The starting design is a 65-residue minibinder against a CBS domain containing membrane protein from Chloroflexota.

Starting design: PPPSRLLMSFMYTVFIRSGNDDLAEATLEAAEEGDEPLLRELVARAEEALEEREAEEDEGEEESQ

Target, possibly one domain of the protein: MSRPPICISESTTLPEARRLMQRRRVRRLPVLDSDGRLAGIVTEGDINRISDSQVHDMRQYNLYHRVVDLPVRDFMTRTVITVGPDEPVIAVAQLLLRHRIGGVPVVEGEQVVGVITESDLFRRMVQQEAREWGVGSET

This is the structural model for those sequences.
Amino acid sequence: MSRPPICISESTTLPEARRLMQRRRVRRLPVLDSDGRLAGIVTEGDINRISDSQVHDMRQYNLYHRVVDLPVRDFMTRTVITVGPDEPVIAVAQLLLRHRIGGVPVVEGEQVVGVITESDLFRRMVQQEAREWGVGSET
Amino acid sequence: PPPSRLLMSFMYTVFIRSGNDDLAEATLEAAEEGDEPLLRELVARAEEALEEREAEEDEGEEESQ
Repeated sequence: MSRPPICISESTTLPEARRLMQRRRVRRLPVLDSDGRLAGIVTEGDINRISDSQVHDMRQYNLYHRVVDLPVRDFMTRTVITVGPDEPVIAVAQLLLRHRIGGVPVVEGEQVVGVITESDLFRRMVQQEAREWGVGSET
Repeated sequence: PPPSRLLMSFMYTVFIRSGNDDLAEATLEAAEEGDEPLLRELVARAEEALEEREAEEDEGEEESQ
């Protein structure tokens, strides 16, 4: 689990979210409300789809200006799949594959305490499987 | 023993999302053929792809003068 979590507010704009994803090398950001509770999630894919739609209409100068001011609360996913801090690795991995998502917020008592991504799980599964098979060469 | 099917599914996803479509296809082929040495090599390649993104983040924290 990656700690501390990289989160944004509902008022963060689309360009700000994109810059943060690029700078921090993350493809998703949990969105917090003013009380610090999970309000939604945005992904790099969401931002790309919205940006491509607005670029398609770039002869419409006013639409371009609206995209640069677009807050994430206007396009974020509000029904967020989450896990608790004690969820088994295998269960989280199956959940990511089943829902075809690259990561989930870890929530404890309505507070986001981390994000688990497919890369986090991949590393953990490799460590577990290699350790079990590497031990087989001992007497 | 070869990597589990769950791990291979994740490995495939890692390759697709990092732009390594040929390695993603190689993963599927190696899994079909049961080519354990190739599957282990592909796991190492997937770890490298993930580490390359994280290494750039670590170096991006810069002590510019």

The binder rests on its first and third helices. Its Leu6, Leu7 and Phe10 cover a hydrophobic target patch that includes Ile90, Phe122 and Met125, and its Ala46, Glu47 and Leu50 also meet Phe122. Binder Arg17 and Glu54 form salt bridges with target Glu118 and Arg123, respectively. All structures and binding effects here, however plausible, are computed rather than measured.

Each mutant is compared with the working design, the best so far.

Does V14I damage binding?

Result: No, predicted binding improves, and the mutation is kept. Binder Val14 has no steady contact, whereas isoleucine reaches target Phe122, probably covering more of the ring with its extra carbon.

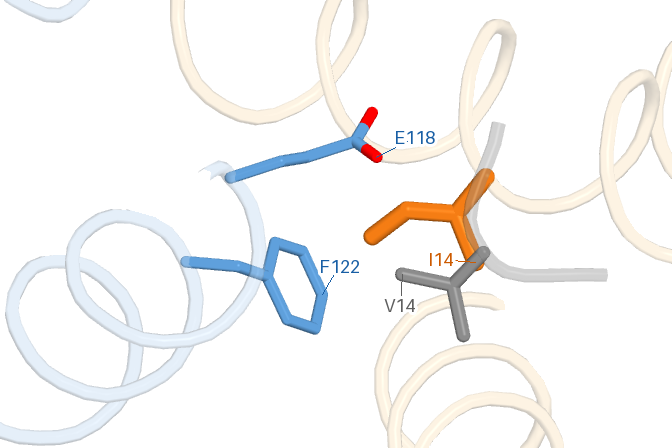
V14I near target Glu118 and Phe122, with the old side chain gray, the new orange and target residues blue. The close-ups each come from a single predicted structure, whose polar contacts are dashed; the description keeps to bonds found in a majority of the models.

Where does R17Q+R40D belong: stronger binder, weaker binder or no change?

Result: Weaker, as modelled. Binder Gln17 cannot keep the salt bridge to target Glu118, Asp40 gives up arginine's contact with target Trp133, and the pose shifts. Either loss could be responsible.

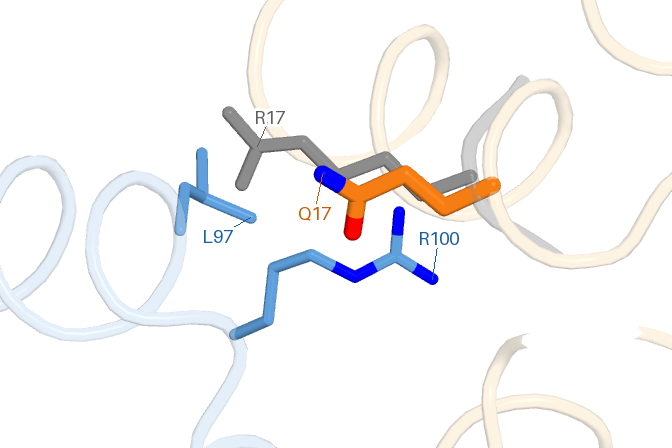
R17Q near target Leu97 and Arg100, with the old binder laid onto the new pose.

Would you regret ordering L6R+E62F?

Result: Probably; predicted binding is far worse. No reliable pose emerges. Binder Leu6 normally lies against target Ile90, Ala93 and Met125, a greasy site likely to resist arginine's charge, though E62F may contribute.

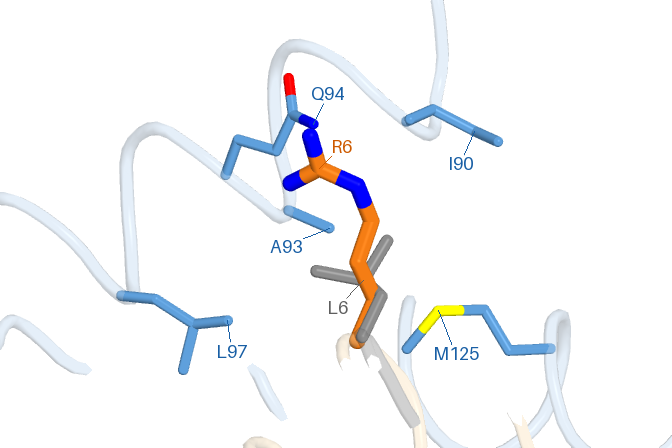
L6R laid onto the earlier pose, near target Ile90, Ala93 and Met125.

Is I14V+V43M harmful to binding?

Result: Yes, predicted binding suffers greatly. The binder cannot be placed with confidence. The pair undoes the earlier gain at target Phe122 and lengthens a side chain that faces target Val126 and Trp133, possibly crowding them.

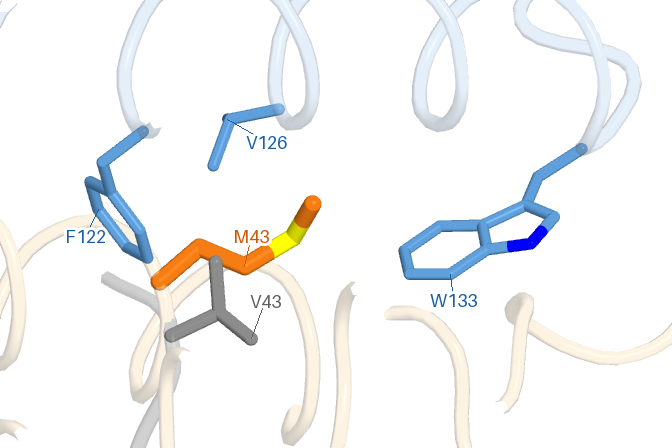
V43M beside target Phe122, Val126 and Trp133.

Is L7F+R53A stronger, weaker or unchanged?

Result: Much weaker, by prediction. Again there is no trustworthy pose. Binder Leu7 nestles among target Phe122, Met125, Val126 and Trp133, where a ring may not fit. Removing binder Arg53, despite its like-charged neighbour, target Arg27, could also matter.

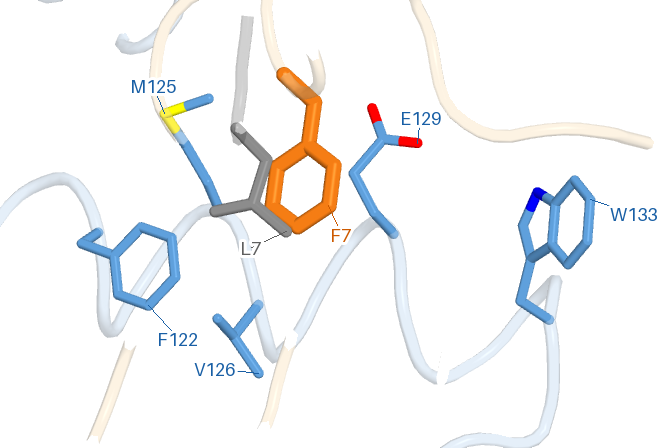
L7F among target Phe122, Met125, Val126 and Trp133.

Would L50I be an order to regret?

Result: Probably; modelled binding falls sharply. Binder Leu50 touches target Ser119 and Phe122, but isoleucine retains only Phe122. The pose moves, and binder Glu57 loses a salt bridge to target Arg27. The side chains are equal in size, so branching next to the backbone is the likely problem.

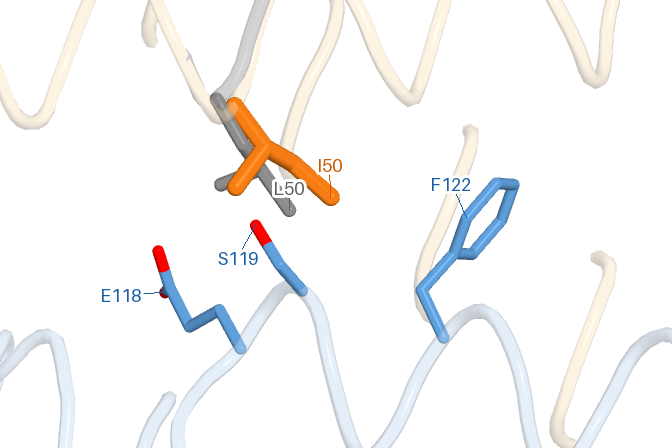
L50I near target Ser119 and Phe122, with the old binder superimposed on the new pose.

Does P3E hurt binding?

Result: It does, severely, in the prediction. Binder Pro3 lies against target Trp133. In a shifted pose, glutamate instead touches target Ile90 and hydrogen-bonds to Gln128, but approaches the target's Glu129 and Glu132. Binder Pro1 and Leu7 also lose Trp133. Repulsion and lost packing plausibly outweigh the new bond.

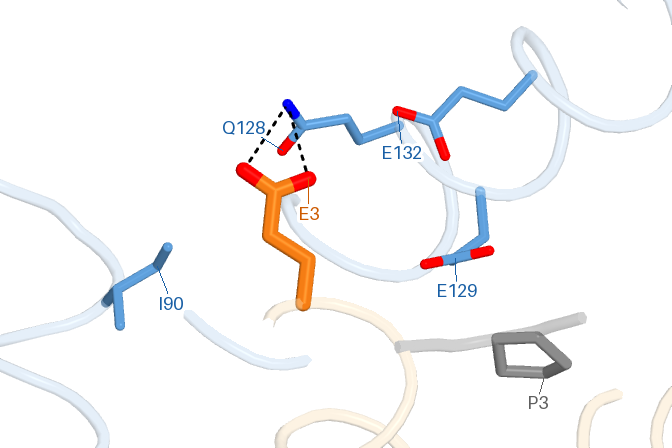
P3E near target Gln128, Glu129 and Glu132, with the old binder laid onto the new pose.

Which bin suits R40E+E62P: stronger, weaker or no change?

Result: Predicted to be far weaker. Binder Glu40 only grazes target Trp133, where arginine sits snugly, and Pro62 merely brushes target Arg49. The pose shifts. Both acidic replacements at position 40 loosen the Trp133 contact, though neither is tested alone.

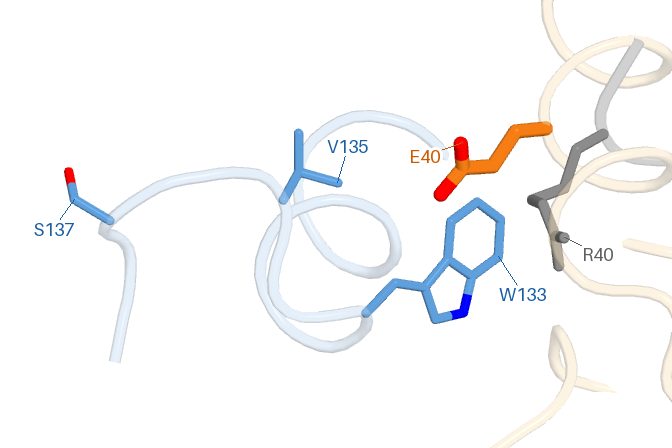
R40E beside target Trp133, Val135 and Ser137.

Might you regret choosing P3D+L6I?

Result: Probably; expected binding is much worse. Binder Asp3 trades target Trp133 for a hydrogen bond to Gln128 and a place near the negative Glu129. Binder Ile6 keeps target Met125 but exchanges Ile90 and Ala93 for Gln94. The resemblance to P3E implicates the acid without clearing isoleucine.

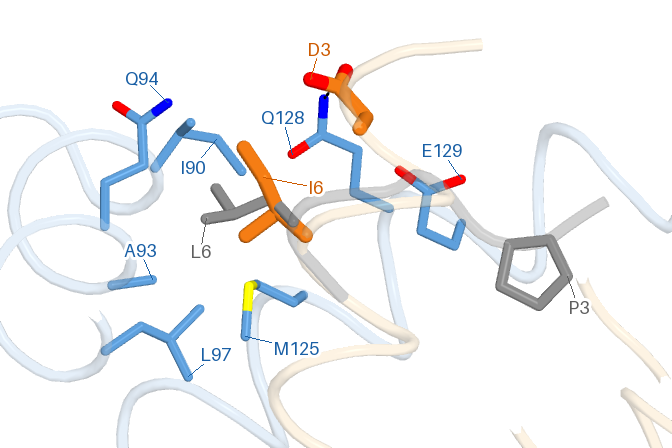
P3D+L6I near target Ile90, Gln94, Met125, Gln128 and Glu129.

Does R40Y+D58G damage binding?

Result: No, computed binding improves, and both mutations carry forward. Binder Tyr40 maintains contact with target Trp133 as the pose shifts, and an aromatic partner may suit that ring better. Binder Gly58 sacrifices aspartate's salt bridge to target Arg25, but might free the tail. Their effects cannot be separated.

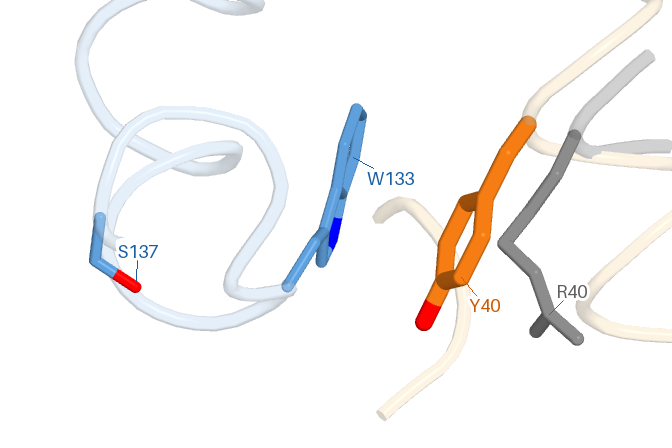
R40Y beside target Trp133 and Ser137.

How would you sort E57G+S64N: stronger, weaker or unchanged?

Result: Stronger, as predicted, so this becomes the working design. Removing binder Glu57 presumably relieves repulsion from target Glu44. Binder Ser64 only skims the target, whereas Asn64 makes a backbone hydrogen bond to target Thr77, and binder Gln65 gains one to target Arg28. Either mutation may help the tail settle.

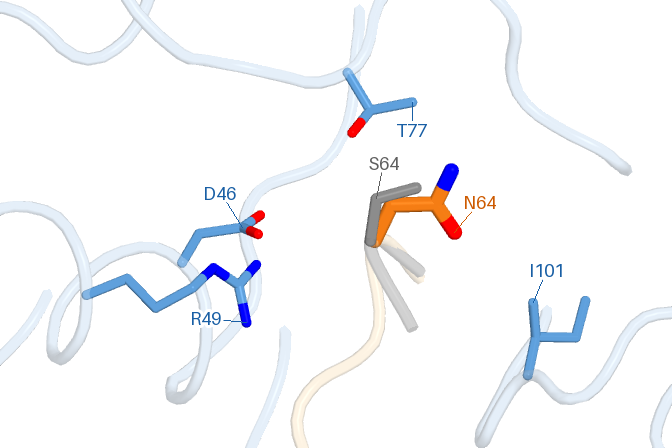
S64N near target Asp46, Arg49, Thr77 and Ile101.

Would ordering F10A+E63Y bring regret?

Result: Probably; predicted binding drops steeply. Binder Phe10 spans target Ala93, Leu97, Glu118, Leu121, Phe122 and Met125, while alanine reaches only Phe122, probably leaving a cavity. Binder position 63 also loses its backbone hydrogen bond to target Thr43, and other tail contacts go as the pose moves.

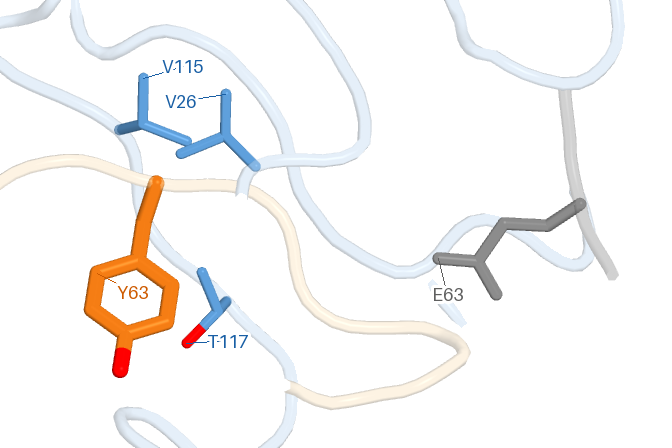
E63Y with target Val26, Val115 and Thr117, the old binder overlaid on the new pose.

Does F10W+G57R impair binding?

Result: Yes, modelled binding suffers. Binder Trp10 keeps phenylalanine's partners and adds a hydrogen bond to target Glu118, while Arg57 gains packing against target Glu44 and Asn48. However, binder Leu6 loses target Ala93 and Leu7 loses target Met125, suggesting that the larger ring displaces its neighbours.

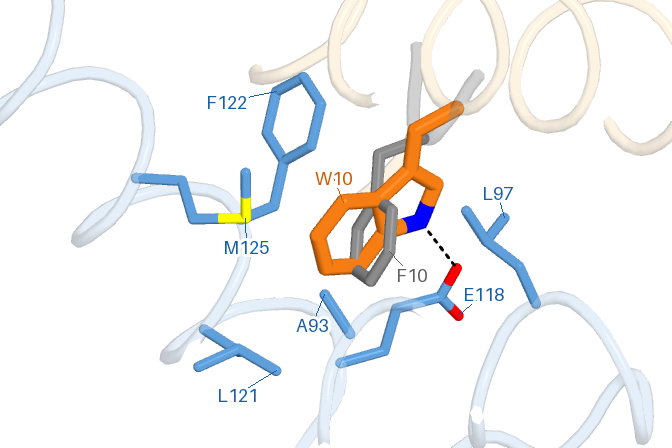
F10W among target Ala93, Leu97, Glu118 and Phe122.

Does L50V+Q65F bind more strongly, more weakly or the same?

Result: Far more weakly, by prediction. Binder Val50, branched like isoleucine, likewise loses target Ser119. Binder Phe65 abandons glutamine's packing and its hydrogen bonds to the backbone of target Ile81 and Gly103. Both changes are plausible culprits.

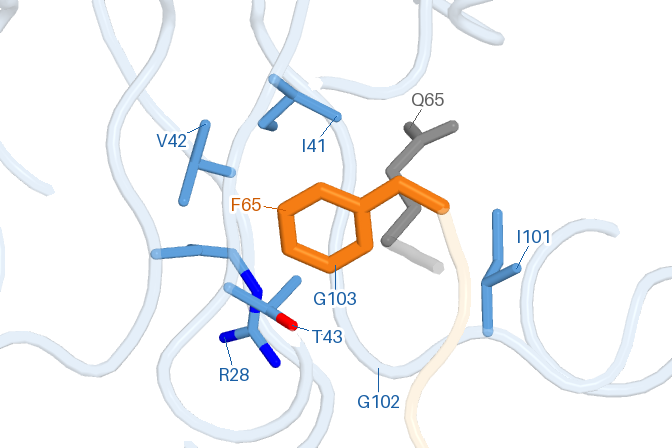
Q65F near target Arg28, Ile41, Ile101 and Gly103.

Is L6T+F10M a mutant you would regret ordering?

Result: No, it improves predicted binding, and both mutations stay. Binder Thr6 retains target Ile90 and Met125, loses Ala93 and hydrogen-bonds to Gln94. Binder Met10 touches fewer residues than phenylalanine but still covers target Ala93, Leu97, Leu121 and Phe122. The gain could come from the polar bond, methionine's flexibility or both.

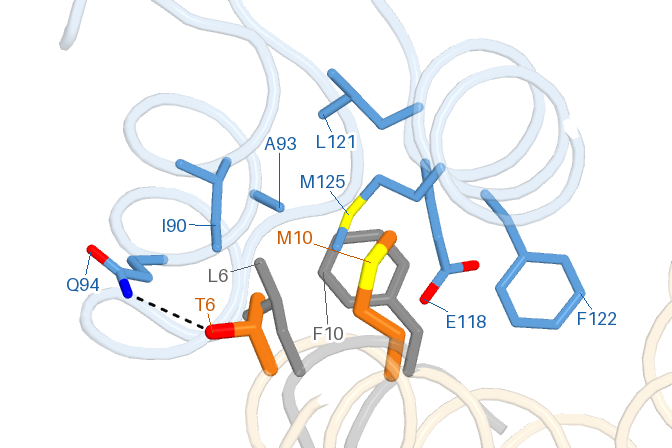
L6T+F10M near target Ile90, Gln94, Leu121 and Phe122.

Does N20L+E47L damage binding?

Result: No, expected binding is about the same, and the working design stands. Binder position 20 has no steady contact either way. Binder Leu47 keeps target Phe122 and adds Arg123, while Asn64 loses its bond to target Thr77, so gains and losses may cancel.

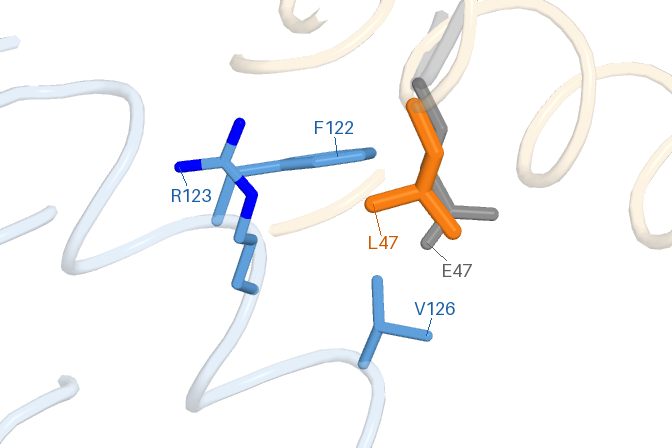
E47L beside target Phe122, Arg123 and Val126.

The best design overall carries L6T+F10M+V14I+R40Y+E57G+D58G+S64N. It is predicted to bind far better than the start, with a confidently modelled interface.

Final design: PPPSRTLMSMMYTIFIRSGNDDLAEATLEAAEEGDEPLLYELVARAEEALEEREAEGGEGEEENQ

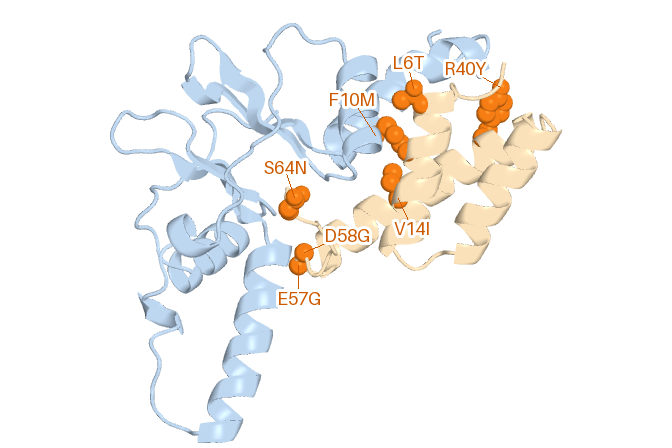
The final complex, with the target pale blue, the binder pale orange and side chains that differ from the start as orange spheres.

For this target, the predictions favor hydrophobic cover around its Phe122, supplied by binder Leu7, Met10, Ile14 and Leu50. Single mutations support isoleucine at 14 and leucine at 50, while paired ones suggest a substantial side chain smaller than tryptophan at 10. Target Trp133 appears best served by binder Pro3, Tyr40 and Val43. Around this core, the favored design pairs binder Thr6 with target Gln94, Arg17 with target Glu118 and Glu54 with target Arg123, and anchors a flexible tail through its own Asn64 and Gln65.

The predictions disfavor acids at binder positions 3 and 40, and branching next to the backbone at 50. They also caution against arginine at 6, extra bulk at 7 or 43, and loss of Arg17 or Gln65, although these warnings, like that for position 40, rest on paired mutations.